# Design review: a minibinder against a Rap1a immunity domain protein

The target is a Rap1a immunity protein domain-containing protein from Rhodobacterales. Its binding site is mostly helical, and the binder is an 82-residue minibinder.

Target sequence: MAVTGLAICPQVSLAEGFTGKDFSAWPVESQDSFIQTSVTMAGVVLTQLQPEKSTCIDKWYIGEGRRAERDAYIRETIIAYSNFHPSGTLLAILVEACGSLK

Starting binder sequence: MEELVKALENAFEKLMKSDLSIEEKILKLFEIFIEKPKAIPDKKERRRFIKANRIVLEKLVKEGKILKTFAEDMIKEMEKYQ

Predicted complex (target, then binder):
Amino acid sequence: MAVTGLAICPQVSLAEGFTGKDFSAWPVESQDSFIQTSVTMAGVVLTQLQPEKSTCIDKWYIGEGRRAERDAYIRETIIAYSNFHPSGTLLAILVEACGSLK
Amino acid sequence: MEELVKALENAFEKLMKSDLSIEEKILKLFEIFIEKPKAIPDKKERRRFIKANRIVLEKLVKEGKILKTFAEDMIKEMEKYQ
Repeated sequence: MAVTGLAICPQVSLAEGFTGKDFSAWPVESQDSFIQTSVTMAGVVLTQLQPEKSTCIDKWYIGEGRRAERDAYIRETIIAYSNFHPSGTLLAILVEACGSLK
Repeated sequence: MEELVKALENAFEKLMKSDLSIEEKILKLFEIFIEKPKAIPDKKERRRFIKANRIVLEKLVKEGKILKTFAEDMIKEMEKYQ
């Protein structure tokens, strides 16, 4: 997806490229909801495709009481990679934590 | 309600069986569970849509198709918008 955007050209009707810059402008509550929902959806997808990876994500993100630490790391990383789609950044983090997801 | 639940269940199954990448599947799930109900302006219709999605998620847990913890988190997030 080339550069198209509501921030640059308000007439755009196609799905806008969502980036870490857009994410960084959200209220913290919205950032938290996106992170929690995105990890959850990755877990849902992987239950079908690679169940052991879904179990790993569950342990890594929810297990052992480290969710707040994981939220902070994911947020900081998405913001640092401001020109990338946050879902791609999040998947890279999950690969780092749990190995290849394909 | 029954028709909506069947339609959403079918959409989930079709999505999981598709050739889409993991990232694309995640984005489509965002659309189904978060963006689509959030865009429903009528509060009663929105609540009905979210209830149908909750029923689908609970059914998928029973069938062993998703982990219970992920379903619970998804339901909690969806219910913020009803």

The site centers on a nonpolar patch formed by target Met41, Ala42, Val44 and Val45. Helix 2 of the starting binder covers this patch and reaches target Ser87, Gly88 and Leu91, while helix 4 lies against target Thr40, Ile57 and Asp58. None of these binders has been made or assayed; all structures and outcomes are computed.

## Trial 1: Position 67

The replacement is leucine 67 to serine, in binder helix 4, where the leucine rests against target Ser54. It is computed to be unfavorable, and the starting design stays. The variant cannot be placed reliably on the target, so contacts offer no explanation.

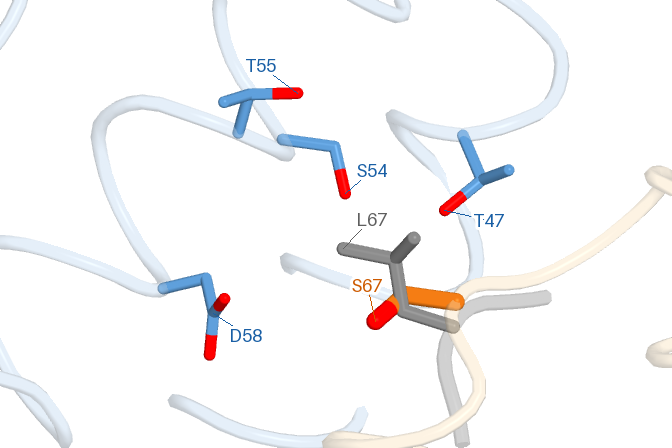
Leucine 67 to serine, with the old side chain in gray, the new one in orange, and target Thr47, Ser54, Thr55 and Asp58 in blue. Each close-up shows one of several predicted models, with close polar atoms joined by dashes; the text goes by what most predictions agree on, which may be fewer bonds.

## Trial 2: Positions 26 and 73

This trial pairs isoleucine 26 to valine with aspartate 73 to leucine. The isoleucine touches target Met41, Ala42 and Leu91; the aspartate touches target Thr40 and forms a salt bridge with Arg67.

The pair is expected to enhance affinity and is carried forward. The valine keeps target Met41 and Ala42, while the leucine meets target Gln36. Nonpolar contact may be worth more here than the salt bridge, though either replacement could be responsible.

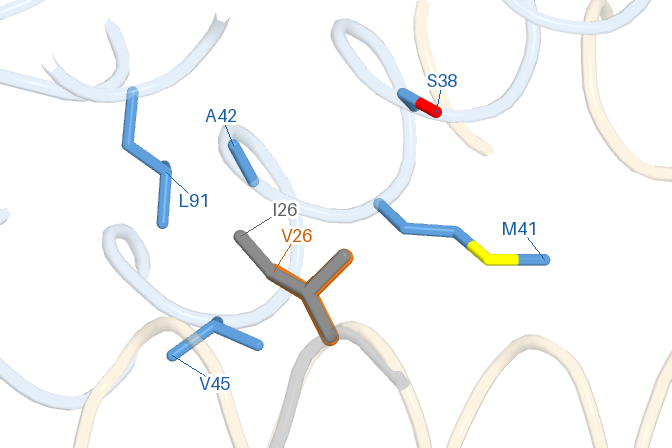
Isoleucine 26 to valine, beside target Met41, Ala42 and Leu91.

## Trial 3: Position 74

Methionine 74 to glutamine alters a helix 4 residue lying against target Thr40 and Met41. The replacement is predicted to stabilize the complex and is kept.

The glutamine retains only target Met41. Along helix 2, binder Val26 gains target Ser38 and binder Leu27 gains target His85 and Ser87, while binder Leu29 and Phe30 lose contacts. The benefit may come from a shift in how the binder sits.

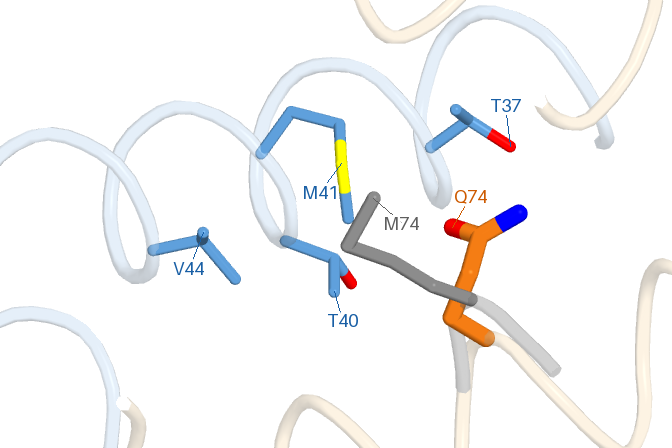
Methionine 74 to glutamine, near target Thr40 and Met41.

## Trial 4: Positions 30 and 73

Phenylalanine 30 to isoleucine accompanies leucine 73 to aspartate. The helix 2 phenylalanine touches target Phe34 and Thr37, and the leucine touches target Gln36 and Ile62.

Together they are predicted to be damaging, and neither is kept. The isoleucine meets target Thr37 and Ser38 but misses Phe34, and the aspartate regains target Arg67. The restored salt bridge apparently cannot make up for the lost packing.

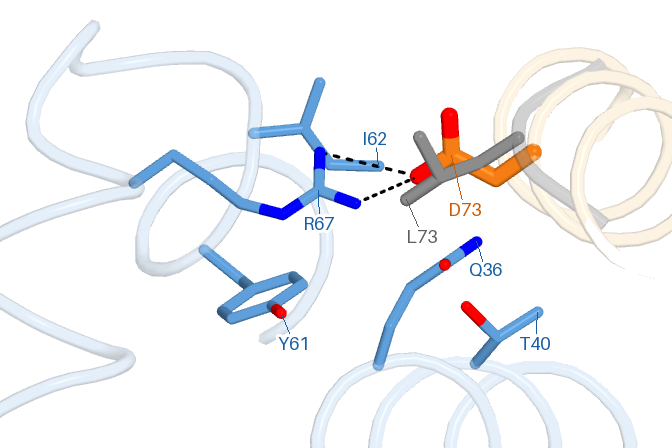
Leucine 73 to aspartate, with target Gln36, Ile62 and Arg67.

## Trial 5: Positions 25 and 29

Both replacements fall in helix 2: lysine 25 to glutamate and leucine 29 to aspartate. The lysine lies against target Val45, and the leucine against target Met41.

The combination is expected to reduce affinity sharply and is dropped. No dependable bound arrangement emerges. A plausible cause is the cost of stripping water from carboxylates beside a nonpolar patch.

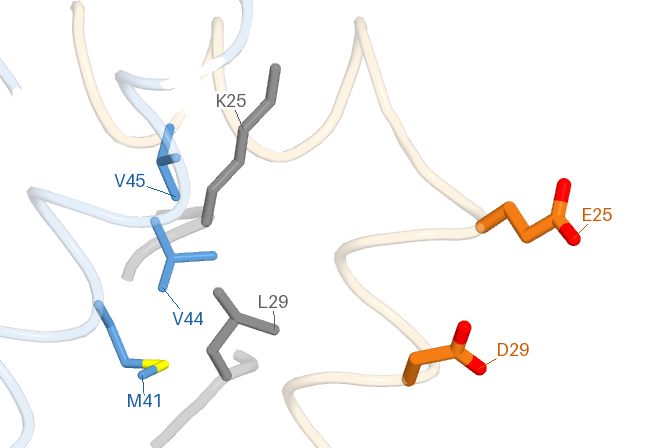
Leucine 29 to aspartate and lysine 25 to glutamate, overlaid on the earlier design's pose with target Met41, Val44 and Val45.

## Trial 6: Position 69

Threonine 69 to serine removes a methyl group from a helix 4 residue that hydrogen-bonds to target Asp58. This is computed to be favorable, giving a new best design so far.

The serine preserves that bond. Binder Leu73 gains target Tyr61, while the backbone of binder Lys65 loses its hydrogen bond to target Gln48. The hydroxyl seems sufficient, and removing the branch may let the helix settle more comfortably.

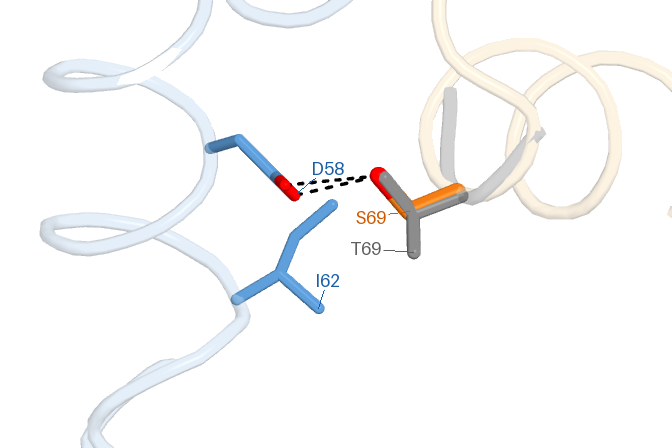
Threonine 69 to serine, beside target Asp58 and Ile62.

## Trial 7: Positions 30 and 73

This trial combines phenylalanine 30 to leucine with leucine 73 to isoleucine. Binder Phe30 touches target Leu14, Phe34 and Thr37; binder Leu73 touches target Gln36, Tyr61, Ile62 and Arg67.

The pair is predicted to destabilize the complex and is set aside. Binder Leu30 meets target Thr37 and Met41, and binder Ile73 keeps only target Gln36 and Ile62. Each loses an aromatic partner, suggesting that shape matters as well as nonpolar character.

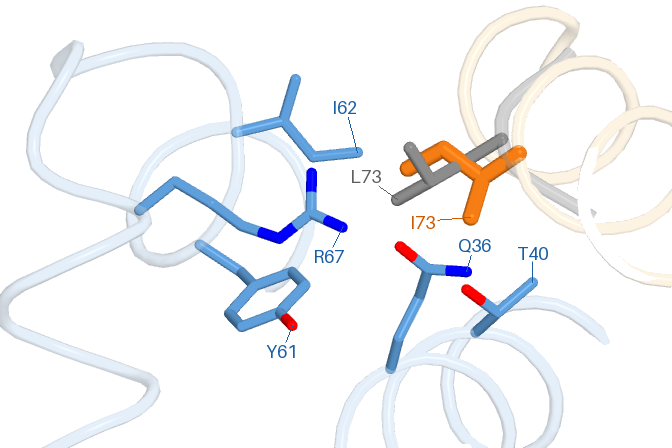
Leucine 73 to isoleucine, among target Gln36, Tyr61, Ile62 and Arg67.

## Trial 8: Positions 26 and 67

Valine 26 to leucine comes with leucine 67 to isoleucine. Binder Val26 sits against target Ser38, Met41 and Ala42, and binder Leu67 against target Asp58.

These replacements are expected to reduce affinity, so the best design so far stands. Binder Leu26 trades target Ser38 for Leu91, binder Ile67 adds target Ser54, and binder Leu27 loses target Ser87. Extra bulk might displace helix 2, but the contacts single out neither replacement.

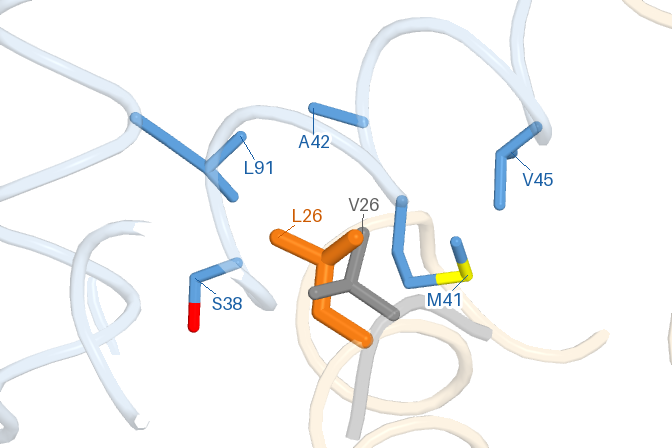
Valine 26 to leucine, with target Ser38, Met41, Ala42 and Leu91.

## Trial 9: Positions 25 and 34

Helix 2 receives lysine 25 to methionine and isoleucine 34 to histidine. The old residues touch target Val45 and Thr37, respectively.

The pair is predicted to be advantageous, and both are retained. The methionine spans target Val45 and Leu49, the histidine keeps target Thr37, and binder Leu29 regains target Val44, though other helix 2 contacts lapse. An uncharged chain probably suits this nonpolar surface better than lysine, but the histidine may also contribute.

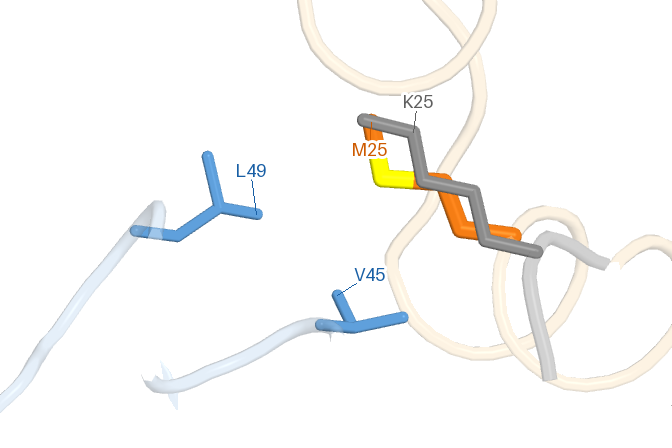
Lysine 25 to methionine, beside target Val45 and Leu49.

## Trial 10: Position 27

Leucine 27 to methionine changes a helix 2 residue touching target Ser87. It is predicted to be tolerated, with essentially no change, and the leucine stays. The methionine also reaches target His85, an added contact that seems to be worth little from this position.

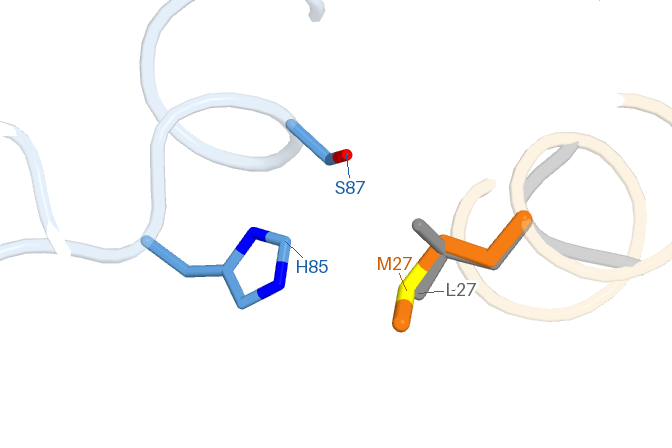
Leucine 27 to methionine, near target His85 and Ser87.

## Trial 11: Positions 23 and 66

Glutamate 23 to methionine is tried with isoleucine 66 to aspartate. The helix 2 glutamate touches target Leu91 and hydrogen-bonds to the backbone of Gly88; the helix 4 isoleucine touches target Val44.

The result is computed to be favorable and becomes the best design so far. The methionine lies across target His85, Ser87, Gly88 and Leu91, while the aspartate only grazes target Thr47, Ser54 and Thr55. Binder Leu67 shifts onto target Thr47. Either the broader methionine packing or the helix 4 adjustment could explain the gain.

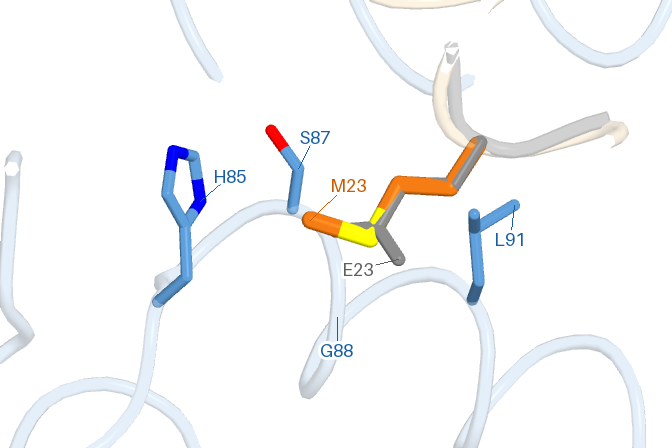
Glutamate 23 to methionine, with target His85, Ser87, Gly88 and Leu91.

## Trial 12: Positions 23 and 82

Methionine 23 to glutamate is paired with glutamine 82 to glutamate. The methionine covers target His85, Ser87, Gly88 and Leu91, whereas the terminal glutamine has no consistent partner on the target.

This variant is predicted to destabilize the complex greatly and is discarded. Binder Glu23 touches only target Leu91, and binder Glu82 remains unengaged. Lost methionine packing is the likelier cause, although the added terminal charge could matter.

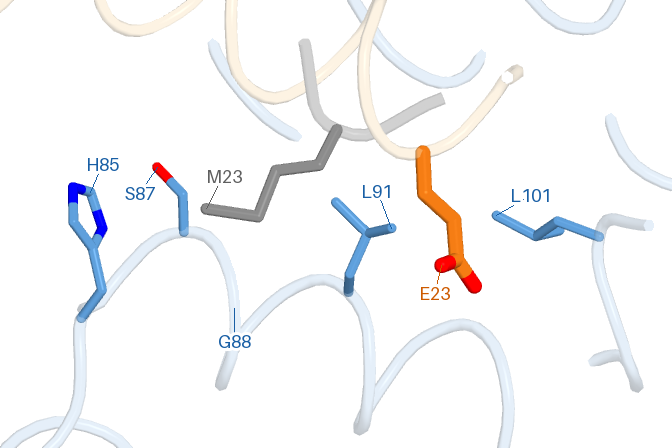
Methionine 23 to glutamate, near target His85, Ser87, Gly88 and Leu91.

## Trial 13: Position 29

The replacement is leucine 29 to glutamate, at a residue nestled against target Met41, Val44 and Val45. It is predicted to be severely damaging, so the leucine remains. The variant has no well-defined position on the target. As trial 5 also suggests, this nonpolar patch probably offers a carboxylate nothing in exchange for the water it loses.

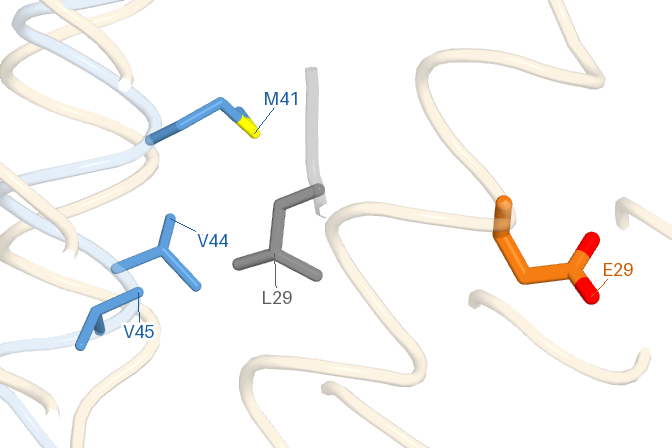
Leucine 29 to glutamate, superimposed on the earlier design's pose with target Met41, Val44 and Val45.

## Trial 14: Positions 33 and 74

Phenylalanine 33 to valine and glutamine 74 to isoleucine alter residues that reach target Met41 from helices 2 and 4.

The pair is computed to be highly unfavorable and is not kept. Its placement is too uncertain for contacts to be read. Losing the ring may leave a cavity, and both new side chains branch near the backbone, which tends to weaken helices.

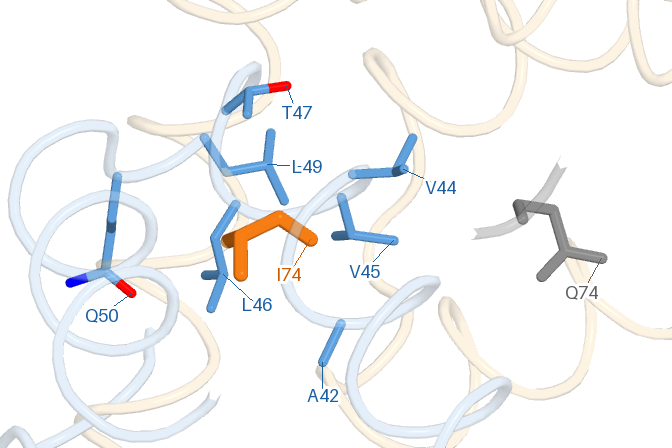
Glutamine 74 to isoleucine, overlaid on the earlier design's pose with target Val44, Val45, Thr47 and Leu49.

## Trial 15: Positions 22 and 74

Isoleucine 22 to arginine joins glutamine 74 to glutamate. The helix 2 isoleucine touches target Lys102, and the glutamine touches target Met41.

Together they are expected to reduce affinity greatly, and both are dropped. The arginine moves to target Leu49, while the glutamate stays against target Met41. Each puts a charge beside a nonpolar side chain, a likely penalty despite new hydrogen bonds elsewhere.

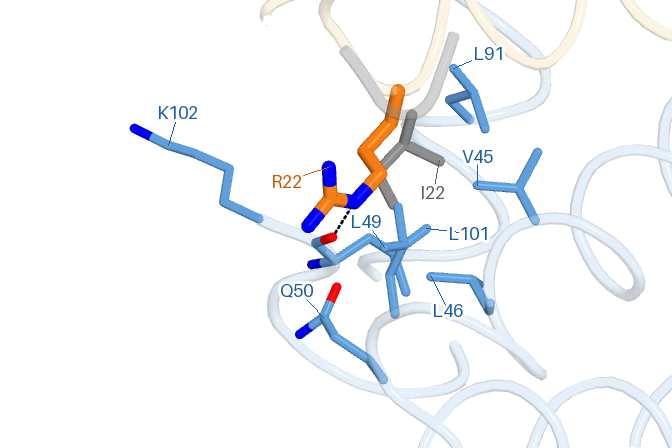
Isoleucine 22 to arginine, among target Val45, Leu49, Leu101 and Lys102.

## Trial 16: Position 70

Phenylalanine 70 to valine replaces a helix 4 ring surrounded by target Thr40, Gly43, Ile57, Asp58 and Ile62. It is predicted to destabilize the complex severely, and the phenylalanine stays.

The valine rests against only target Thr40 and Ile62, with backbone hydrogen bonds to Thr40 and Asp58. It is probably too short to fill the space toward target Gly43 and Ile57.

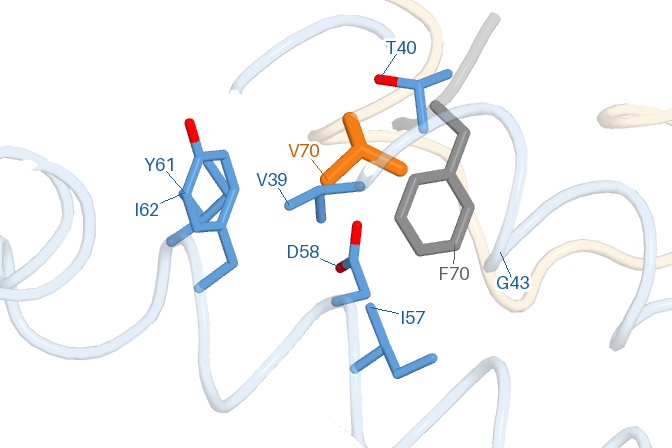
Phenylalanine 70 to valine, with target Thr40, Gly43, Ile57, Asp58 and Ile62.

## Trial 17: Positions 67 and 77

Helix 4 takes leucine 67 to phenylalanine and glutamate 77 to valine. The leucine touches target Thr47, and the glutamate hydrogen-bonds to target Ser33.

The combination is computed to be strongly unfavorable and is set aside. The phenylalanine adds target Val44, which binder Leu29 loses, and the valine touches target Ser33 and Gln36 without a hydrogen bond. Crowding by the ring, the missing bond, or both may be responsible.

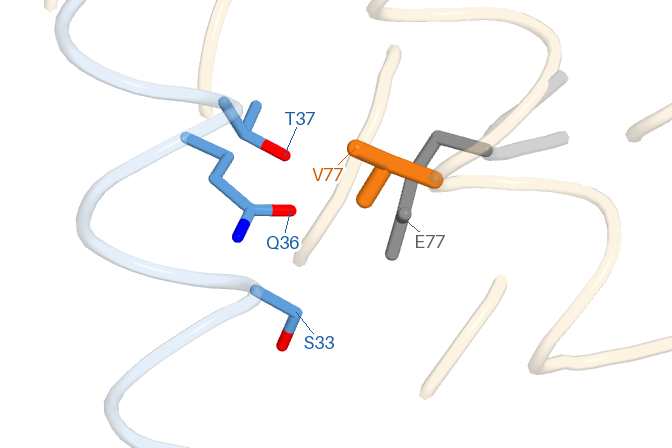
Glutamate 77 to valine, beside target Ser33, Gln36 and Thr37.

## Trial 18: Position 30

Phenylalanine 30 to aspartate replaces the ring lying against target Phe34 and Thr37. The replacement is expected to reduce affinity and is not adopted. The aspartate merely brushes target Thr37 and Met41. Like isoleucine and leucine here, it misses target Phe34, which suggests that the aromatic contact is useful.

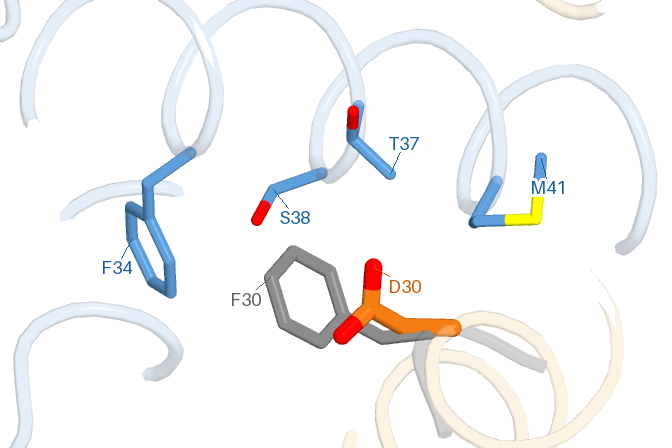
Phenylalanine 30 to aspartate, near target Phe34, Thr37 and Met41.

## The best design and what the target wants

The best design overall comes from trial 11 and is predicted to bind far better than the start. Its replacements give the binder Met23, Met25, Val26, His34, Asp66, Ser69, Leu73 and Gln74.

Final binder sequence: MEELVKALENAFEKLMKSDLSIMEMVLKLFEIFHEKPKAIPDKKERRRFIKANRIVLEKLVKEGKDLKSFAELQIKEMEKYQ

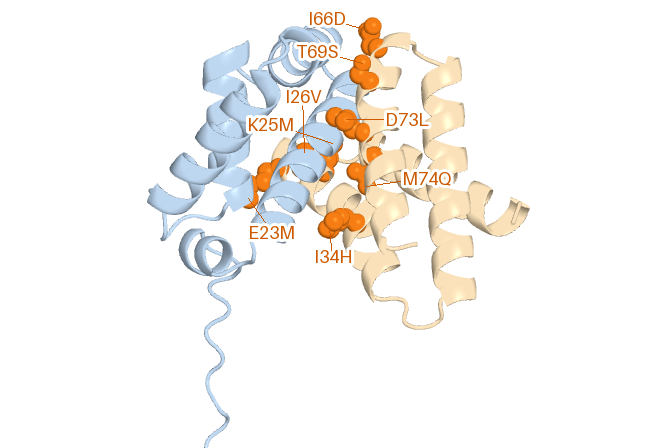
The whole final complex, with the target in pale blue, the binder in pale orange, and side chains that differ from the start as orange spheres.

The predictions favor a largely nonpolar face on binder helix 2. Met25, a compact Val26, Leu29 and Phe33 cover the surface from target Met41 to Leu49. A flexible methionine at binder position 23 reaches target His85 and Leu91, and an aromatic ring at position 30 meets target Phe34.

On binder helix 4, they favor a large ring at position 70, leucines at 67 and 73, and neutral glutamine at 74. Hydrogen bonds complete the interface, from binder Ser69 to target Asp58 and from binder Glu77 to target Ser33. Single replacements support binder Leu29, Phe30, Leu67, Ser69, Phe70 and Gln74; the other preferences rest on paired replacements and are less certain.

Above all, the predictions argue against placing a negative charge at binder position 29 or shrinking the ring at 70. More tentatively, they disfavor charged residues at binder positions 22, 23, 25 and 74, and giving up the packing at 73 for a salt bridge.